Interviewer: The starting design is a 75-residue minibinder: SISEEDLERRRSIKRDVVRVSREEGADPALLDEFESAFAAYMELLRQGDQSSPEARRIKRRYKRANRRLDRYLAQ

Its target is a lysozyme from Rhodospirillaceae: MTLEPLLAHIREAEGYSATPYRCPAGKLTIGYGTNIEWLDREEAEWLLRHRLEKAVAEVHRRWPWADRLTEARRSALYDMAYNMGVPGLSNFRKMLAALEVGDYQTAAAEAKDSRWYRQVGRRAVRLVSMIGEG

The predicted pose of the binder on its target:
């Protein structure tokens, strides 16, 4: 059984919203009529995986040299991409340039020298250490 | 050879790791071992001798301590 006709109908009937709004029943809603006042753990896991996979793919598309990084350094880069988005990650120009040439101590220092580092705490402290250590 | 600036960059990063770990209740013995191993490794880098059996032991001790602390922070 294919759901495509029903999906097309629901898309049209609900309309699309990229940002939250309140439906007529007062429920906080986004996308194609999706209630977001409750998010079931299975749906949350799916969304986490989906968004992380997209971030990983985009990192490798933008910075193909990421294939040469150790697993630890790639993981740090993916975590940053998930956290701030790939556009936000791309602003770390000096860090990215250092990673490309294998200067991992400079890369860690540049990542530390950022508003992101000062604002994120434990997560950023660990990620910067992983970049330096690999 | 590694510059004093590069040594200080490494120390600065690891000071933050230790501070955050301590604030979140990490085992003091784990932190003491990490700090001791890190200090020994930084002195090894300053001296530039990284190939001797003793240098390899210092590096292994540090890498082990660092992995243990990283696993704690990953929780």
């Amino acid at each position: 059984m294919t759901l495509e006709p029903l999906l097309a109908h629901i898309r049209e009937a609900e309309g699309y919203s990229a940002t939250p709004y309140r439906c007529p029943a007062g429920k906080l809603t986004i996308g194609y009529g999706t209630n977001i006042e409750w998010l079931d753990r299975e749906e949350a896991e799916w969304l986490l995986r989906h968004r992380l996979e997209k971030a990983v793919a985009e990192v490798h598309r933008r910075w193909p040299w990421a294939d040469r990084l150790t697993e630890a350094r790639r993981s740090a880069l993916y975590d940053m991409a998930y956290n701030m988005g790939v556009p936000g990650l791309s602003n770390f120009r000096k860090m990215l340039a250092a990673l490309e040439v294998g200067d991992y101590q400079t890369a860690a220092a540049e990542a530390k020298d950022s508003r992101w580092y000062r604002q994120v705490g434990r997560r950023a402290v660990r990620l910067v250490s992983m970049i330096g250590e690999g | 050879s590694i510059s004093e600036e590069d040594l200080e960059r490494r120390r600065s990063i690891k000071r933050d790791v230790v501070r955050v770990s301590r604030e979140e209740g990490a085992d003091p013995a784990l932190l003491d071992e990490f700090e001791s191993a890190f200090a020994a490794y930084m002195e090894l880098l300053r001296q530039g001798d990284q190939s001797s059996p003793e240098a390899r032991r210092i590096k292994r001790r540090y890498k082990r301590a660092n992995r243990r602390l990283d696993r704690y922070l990953a929780q």

How does the binder sit?

Designer: Its first and third helices lie against a helical patch of the target. On helix 1, I13, V17 and V20 cover a strip running from target A108 to V125 and R122. Charge pairs surround them: binder D16 with target K112, E24 with R122, D70 with R126, and both K14 and K63 with E133. All structures and binding effects here are computed predictions, not experimental measurements.

Interviewer: With that design as the reference, would V17F+A74E bind any differently?

Designer: Yes, far more weakly, by prediction. Binder V17 rests against target V125, while A74 only grazes R126. The mutant has no reliable placement. A phenyl ring may be too bulky for the valine's space, but the substitutions aren't separated.

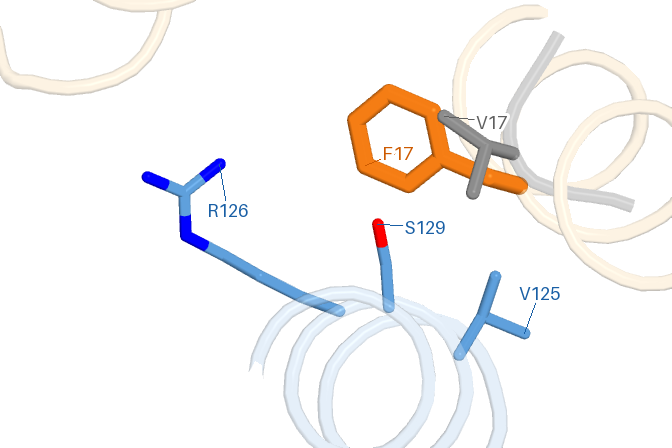
V17F near target V125, R126 and S129, with the old side chain gray, the new one orange and target residues blue. In every panel, a dashed line is a polar contact in that particular model; only those that persist from model to model count as bonds in the text.

Interviewer: Claim: V20A is a better binder than the reference. Agree or disagree?

Designer: Disagree; it's predicted to be about equal. Valine lies against target R122 and V125, whereas the shorter alanine scarcely reaches V125. That packing seems dispensable, though the substitution isn't kept.

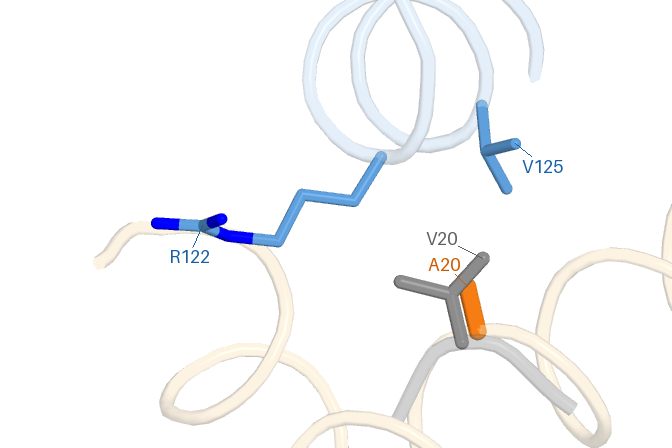
V20A beside target R122 and V125.

Interviewer: Could you say whether R10N is favourable for binding?

Designer: It's predicted to be very unfavourable. Binder R10 leans on target Q105, and with asparagine no convincing complex emerges. Arginine's reach, its positive charge, or both may matter here.

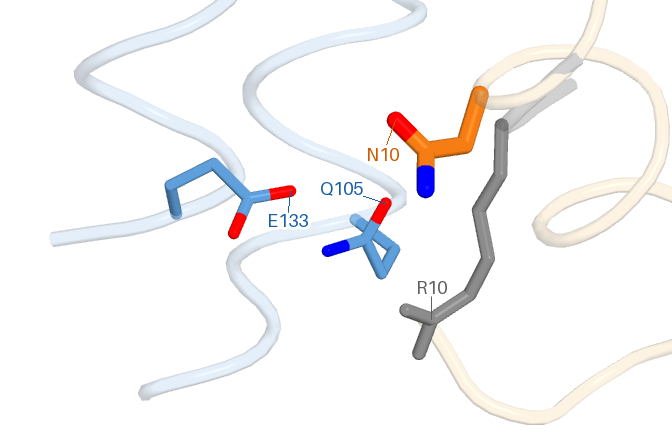
R10N laid onto the reference pose, with target Q105 and E133.

Interviewer: Does V20Y leave binding unchanged?

Designer: Yes, essentially, in the prediction. Tyrosine keeps the contacts with target R122 and V125 and adds G121, but binder V17 comes away from V125. Position 20 apparently accepts small and large side chains alike. The reference stays.

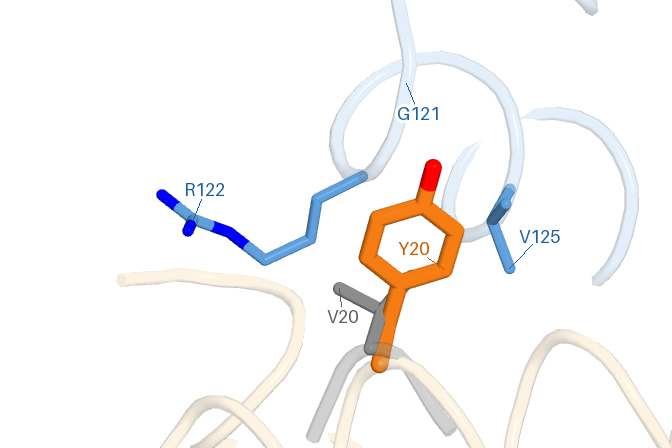
V20Y with target G121, R122 and V125.

Interviewer: Would R9K change how the binder holds the target?

Designer: Yes, it's predicted to bind more strongly. Lysine preserves arginine's contact with target A109 and adds a hydrogen bond to T106, whose hydroxyl may suit its compact amino tip. Binder A74 also settles against target R126. This mutant becomes the reference.

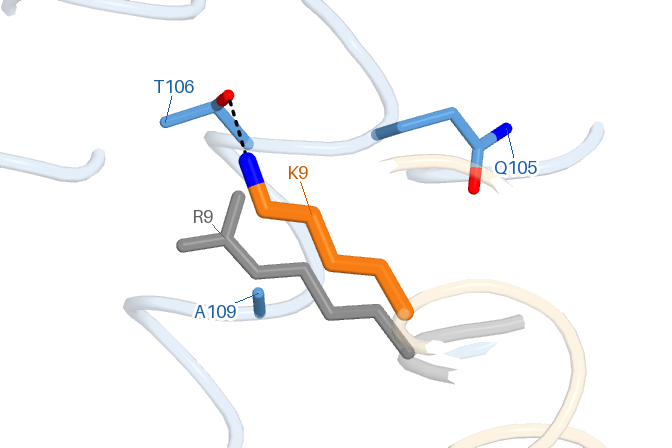
R9K with target Q105, T106 and A109.

Interviewer: Suppose I claim that E24D+A74K beats this reference. Do you agree?

Designer: No; its computed binding is far worse. Binder D24 still forms a salt bridge with target R122, but K74 puts a positive charge beside target R126, where alanine was neutral. Repulsion is a plausible cause, although the shorter acid could contribute.

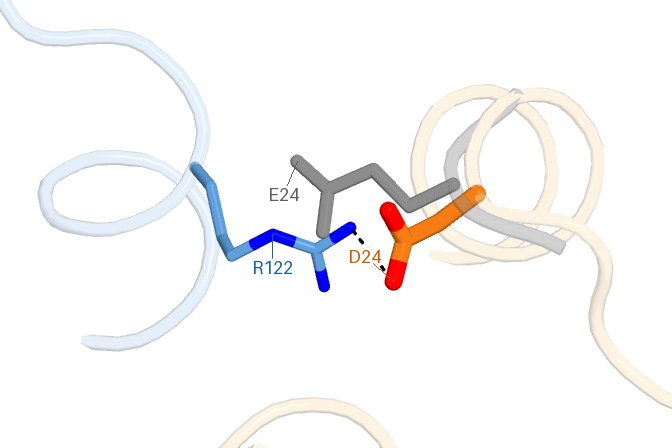
E24D facing target R122.

Interviewer: Is D70L a favourable substitution?

Designer: No, it's modelled as unfavourable. Leucine touches target S129 but cannot replace aspartate's salt bridge to R126, and binder K63 loses its pairing with target E133. New polar contacts to E133 from binder R10 and N66 apparently don't compensate.

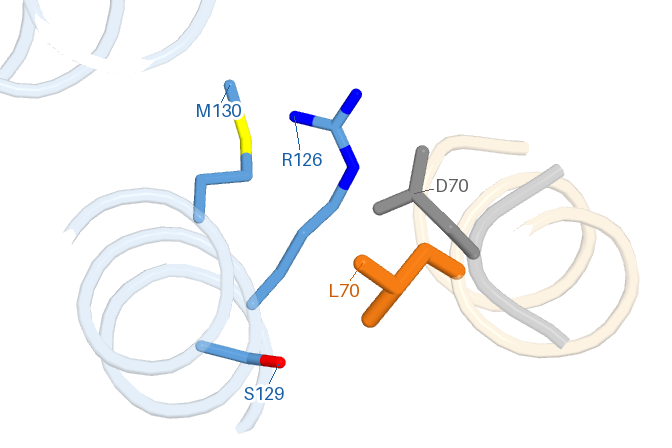
D70L among target R126, S129 and M130.

Interviewer: Does binding stay the same with E24R?

Designer: Yes, it's expected to be about the same. Reversing the charge replaces a salt bridge to target R122 with a close approach of like charges. However, the neighbouring binder E23 takes over the bridge, which may cushion the loss. The reference keeps E24.

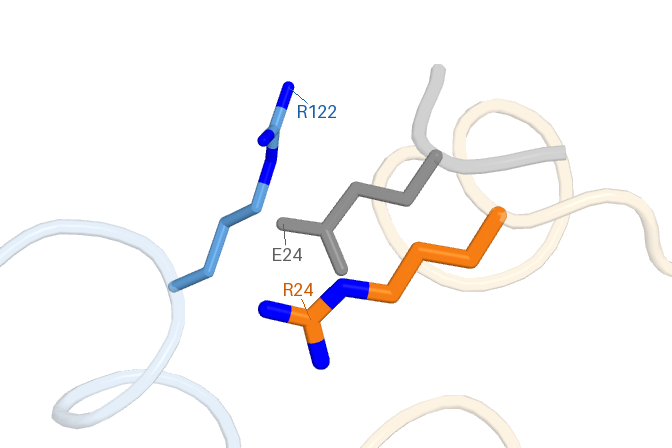
E24R next to target R122.

Interviewer: Would K14L+V17M bind any differently?

Designer: Yes, predicted binding is much weaker. Binder K14 hydrogen-bonds to target S129 and pairs with E133, neither of which a leucine side chain can do. Methionine also needs more room than V17 takes against target V125. With no dependable arrangement for the mutant, either could be responsible.

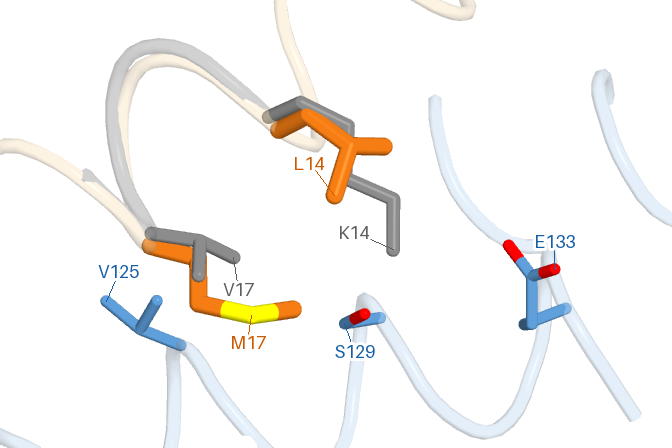
K14L+V17M laid onto the reference pose, with target V125, S129 and E133.

Interviewer: Claim: N66K improves on the reference. Agree or disagree?

Designer: Disagree; it's predicted to bind worse. Asparagine lies against target E133, whereas lysine hydrogen-bonds to S129. Binder K14 meanwhile loses its bonds to both, and V17 leaves target V125. The new lysine seems to compete for a spot that K14 already serves.

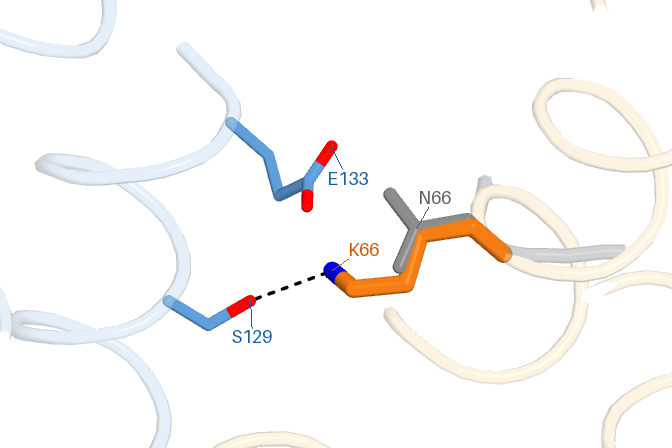
N66K with target S129 and E133.

Interviewer: Would you call L73E favourable?

Designer: No, strongly unfavourable in the prediction. Leucine rests on target R126, while glutamate only brushes R122 and R126 and forms no salt bridge. Binder A74 also loses its contact with R126. Arginine has a hydrocarbon stem as well as a charged tip, and position 73 may need nonpolar packing more than an opposite charge.

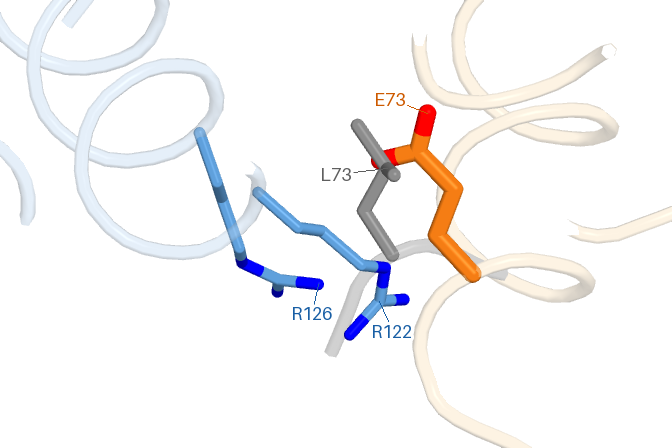
L73E near target R122 and R126.

Interviewer: Does K9F+D16N leave binding unchanged?

Designer: No, computed binding drops sharply. Phenylalanine cannot make K9's hydrogen bond to target T106, and asparagine lacks the charge that pairs D16 with target K112. The mutant's position is too uncertain to read new contacts, and this pair alone can't apportion the blame.

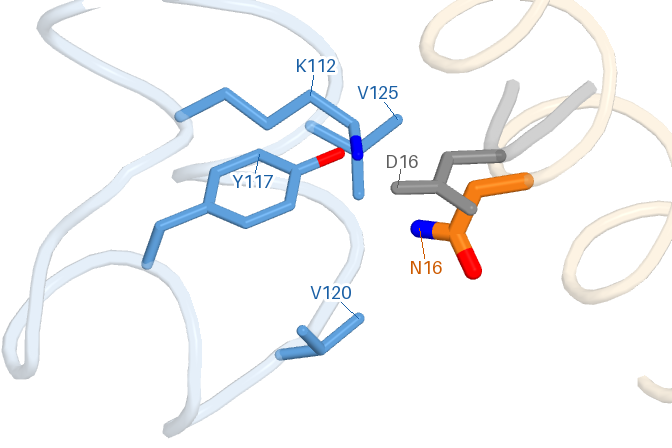
D16N from the double mutant, laid onto the reference pose, with target K112, Y117, V120 and V125.

Interviewer: Would R19Q+D70Q make any difference?

Designer: Yes, it's expected to bind more weakly. Binder position 19 has no lasting target contact either way. Q70 trades the salt bridge with target R126 for a hydrogen bond to S129, and binder K63 again parts from E133. The resemblance to D70L suggests that the missing charge matters, though R19Q isn't ruled out.

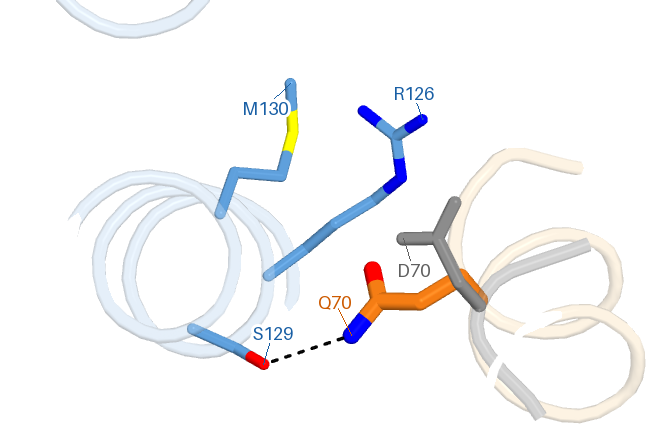
D70Q among target R126, S129 and M130.

Interviewer: Claim: D16N on its own binds better than the reference. Do you agree?

Designer: I disagree; it's predicted to be far worse. Aspartate pairs with target K112, hydrogen-bonds to Y117 and nestles against Y117 and V125. Asparagine is nearly the same size, yet gives no well-defined complex, which points to the charged carboxylate. This substitution alone could account for the K9F+D16N result.

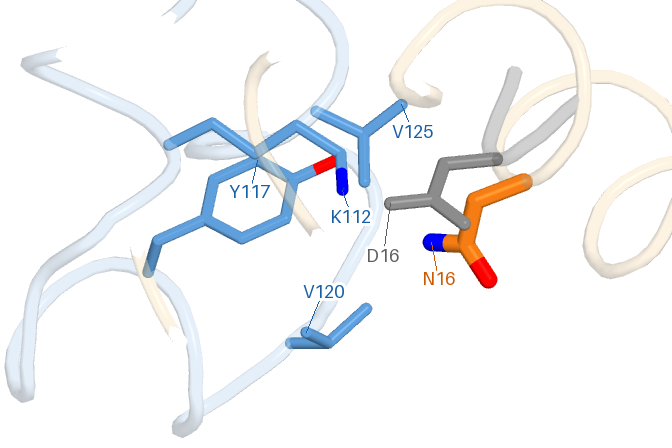
D16N laid onto the reference pose, with target K112, Y117, V120 and V125.

Interviewer: Is R10D a favourable change?

Designer: No, it's computed to be highly unfavourable. As with R10N, a short side chain replaces the arginine that reaches target Q105, and the binder cannot be placed reliably. Since a neutral replacement also fares badly, losing arginine probably matters more than adding a negative charge.

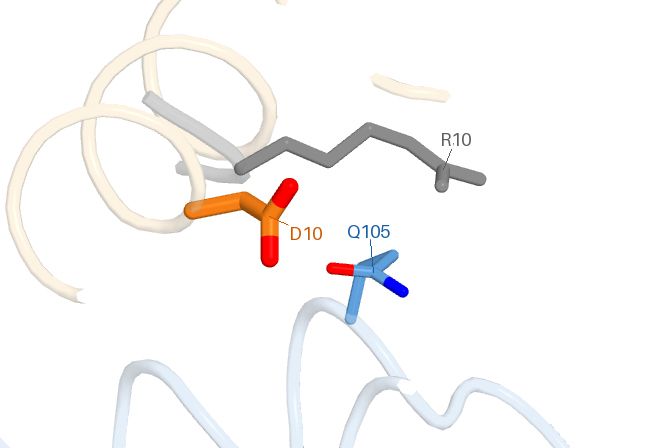
R10D laid onto the reference pose, with target Q105.

Interviewer: Is binding unchanged by K9R+I13F?

Designer: No, predicted binding falls a long way. Binder I13 fits among target A108, V128 and S129, and K9 bonds to T106; the mutant has no trustworthy fit. Returning to arginine probably costs something, but the starting design sits on the target with R9, so I suspect crowding by F13.

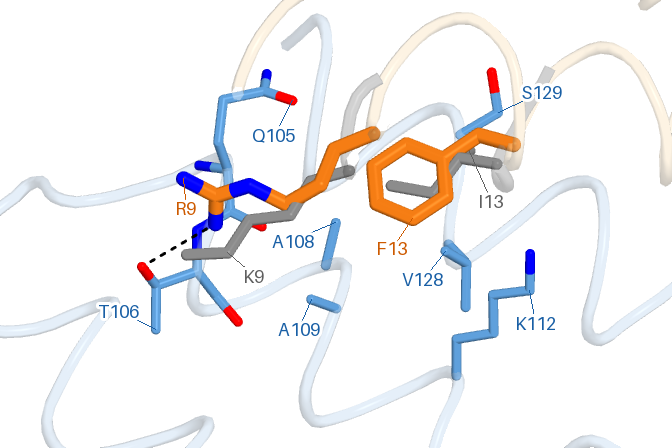
K9R+I13F with target Q105, T106, A108, A109, K112, V128 and S129.

Interviewer: Would V20A+Y72L bind differently from the reference?

Designer: Yes, more strongly, by prediction, so it becomes the reference. The contacts don't readily explain why. A20 gives up most of valine's packing on target R122 and V125, and L72 loses tyrosine's faint touch on R122, although binder K14 regains close contact with E133. V20A alone was neutral in the starting design, which hints at Y72L or the combination.

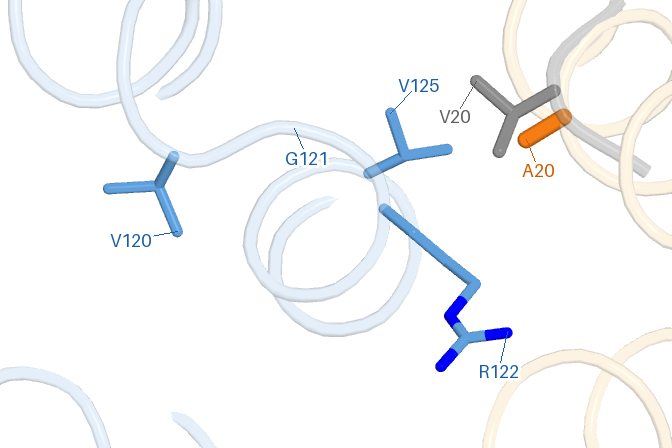
V20A with target V120, G121, R122 and V125.

Interviewer: Claim: K9A+A74D is a better binder than that reference. Agree or disagree?

Designer: Disagree; modelled binding is far worse. Alanine at position 9 loses lysine's contacts with target Q105, T106 and A109. D74 stays against target R126 and adds a salt bridge. The lost lysine may outweigh that gain, but aspartate could carry its own cost.

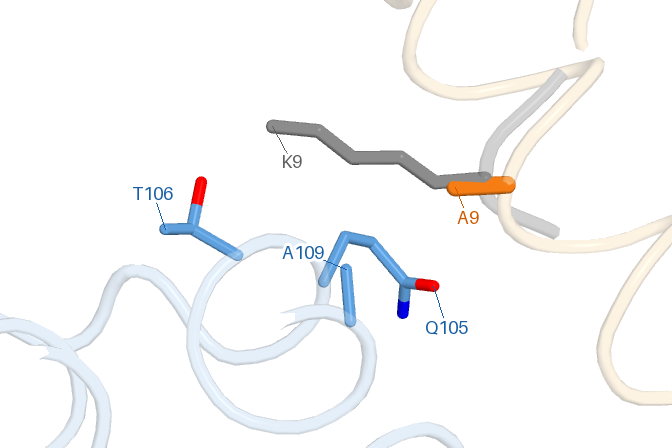
K9A with target Q105, T106 and A109.

Interviewer: Which design comes out best overall?

Designer: The one carrying R9K+V20A+Y72L, which is predicted to bind far better than the start, with a confidently modelled interface. Its sequence is: SISEEDLEKRRSIKRDVVRASREEGADPALLDEFESAFAAYMELLRQGDQSSPEARRIKRRYKRANRRLDRLLAQ

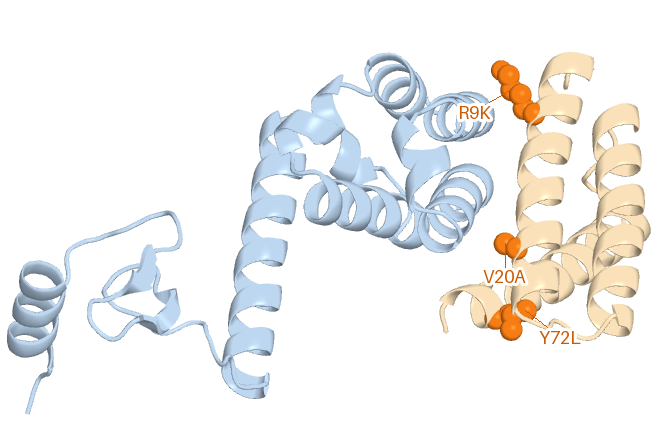
The whole final complex, with the target pale blue, the binder pale orange and the side chains of R9K+V20A+Y72L as orange spheres.

Interviewer: So what does this target want from a binder?

Designer: The predictions favour an interface anchored on helix 1: lysine at 9 for target T106, arginine at 10 against Q105, and aspartate at 16 for K112 and Y117. They also support keeping K14 at target S129 and E133, and the branched, nonpolar I13 and V17, although those positions change only in double mutants. On helix 3, they favour an acid at 70 and leucine at 73, both meeting target R126, with alanine the safest choice at 74. Binder positions 20 and 24 are more forgiving, and A20 with L72 is favoured as a pair.

They argue against neutralising D16 or D70, shortening R10, or adding a lysine at 66, and more tentatively against extra bulk at 13 or 17 and a positive charge at 74. Nor does a target arginine call for an acid at every neighbouring position: beside R126, the predictions favour charge pairing from 70 and nonpolar packing from 73.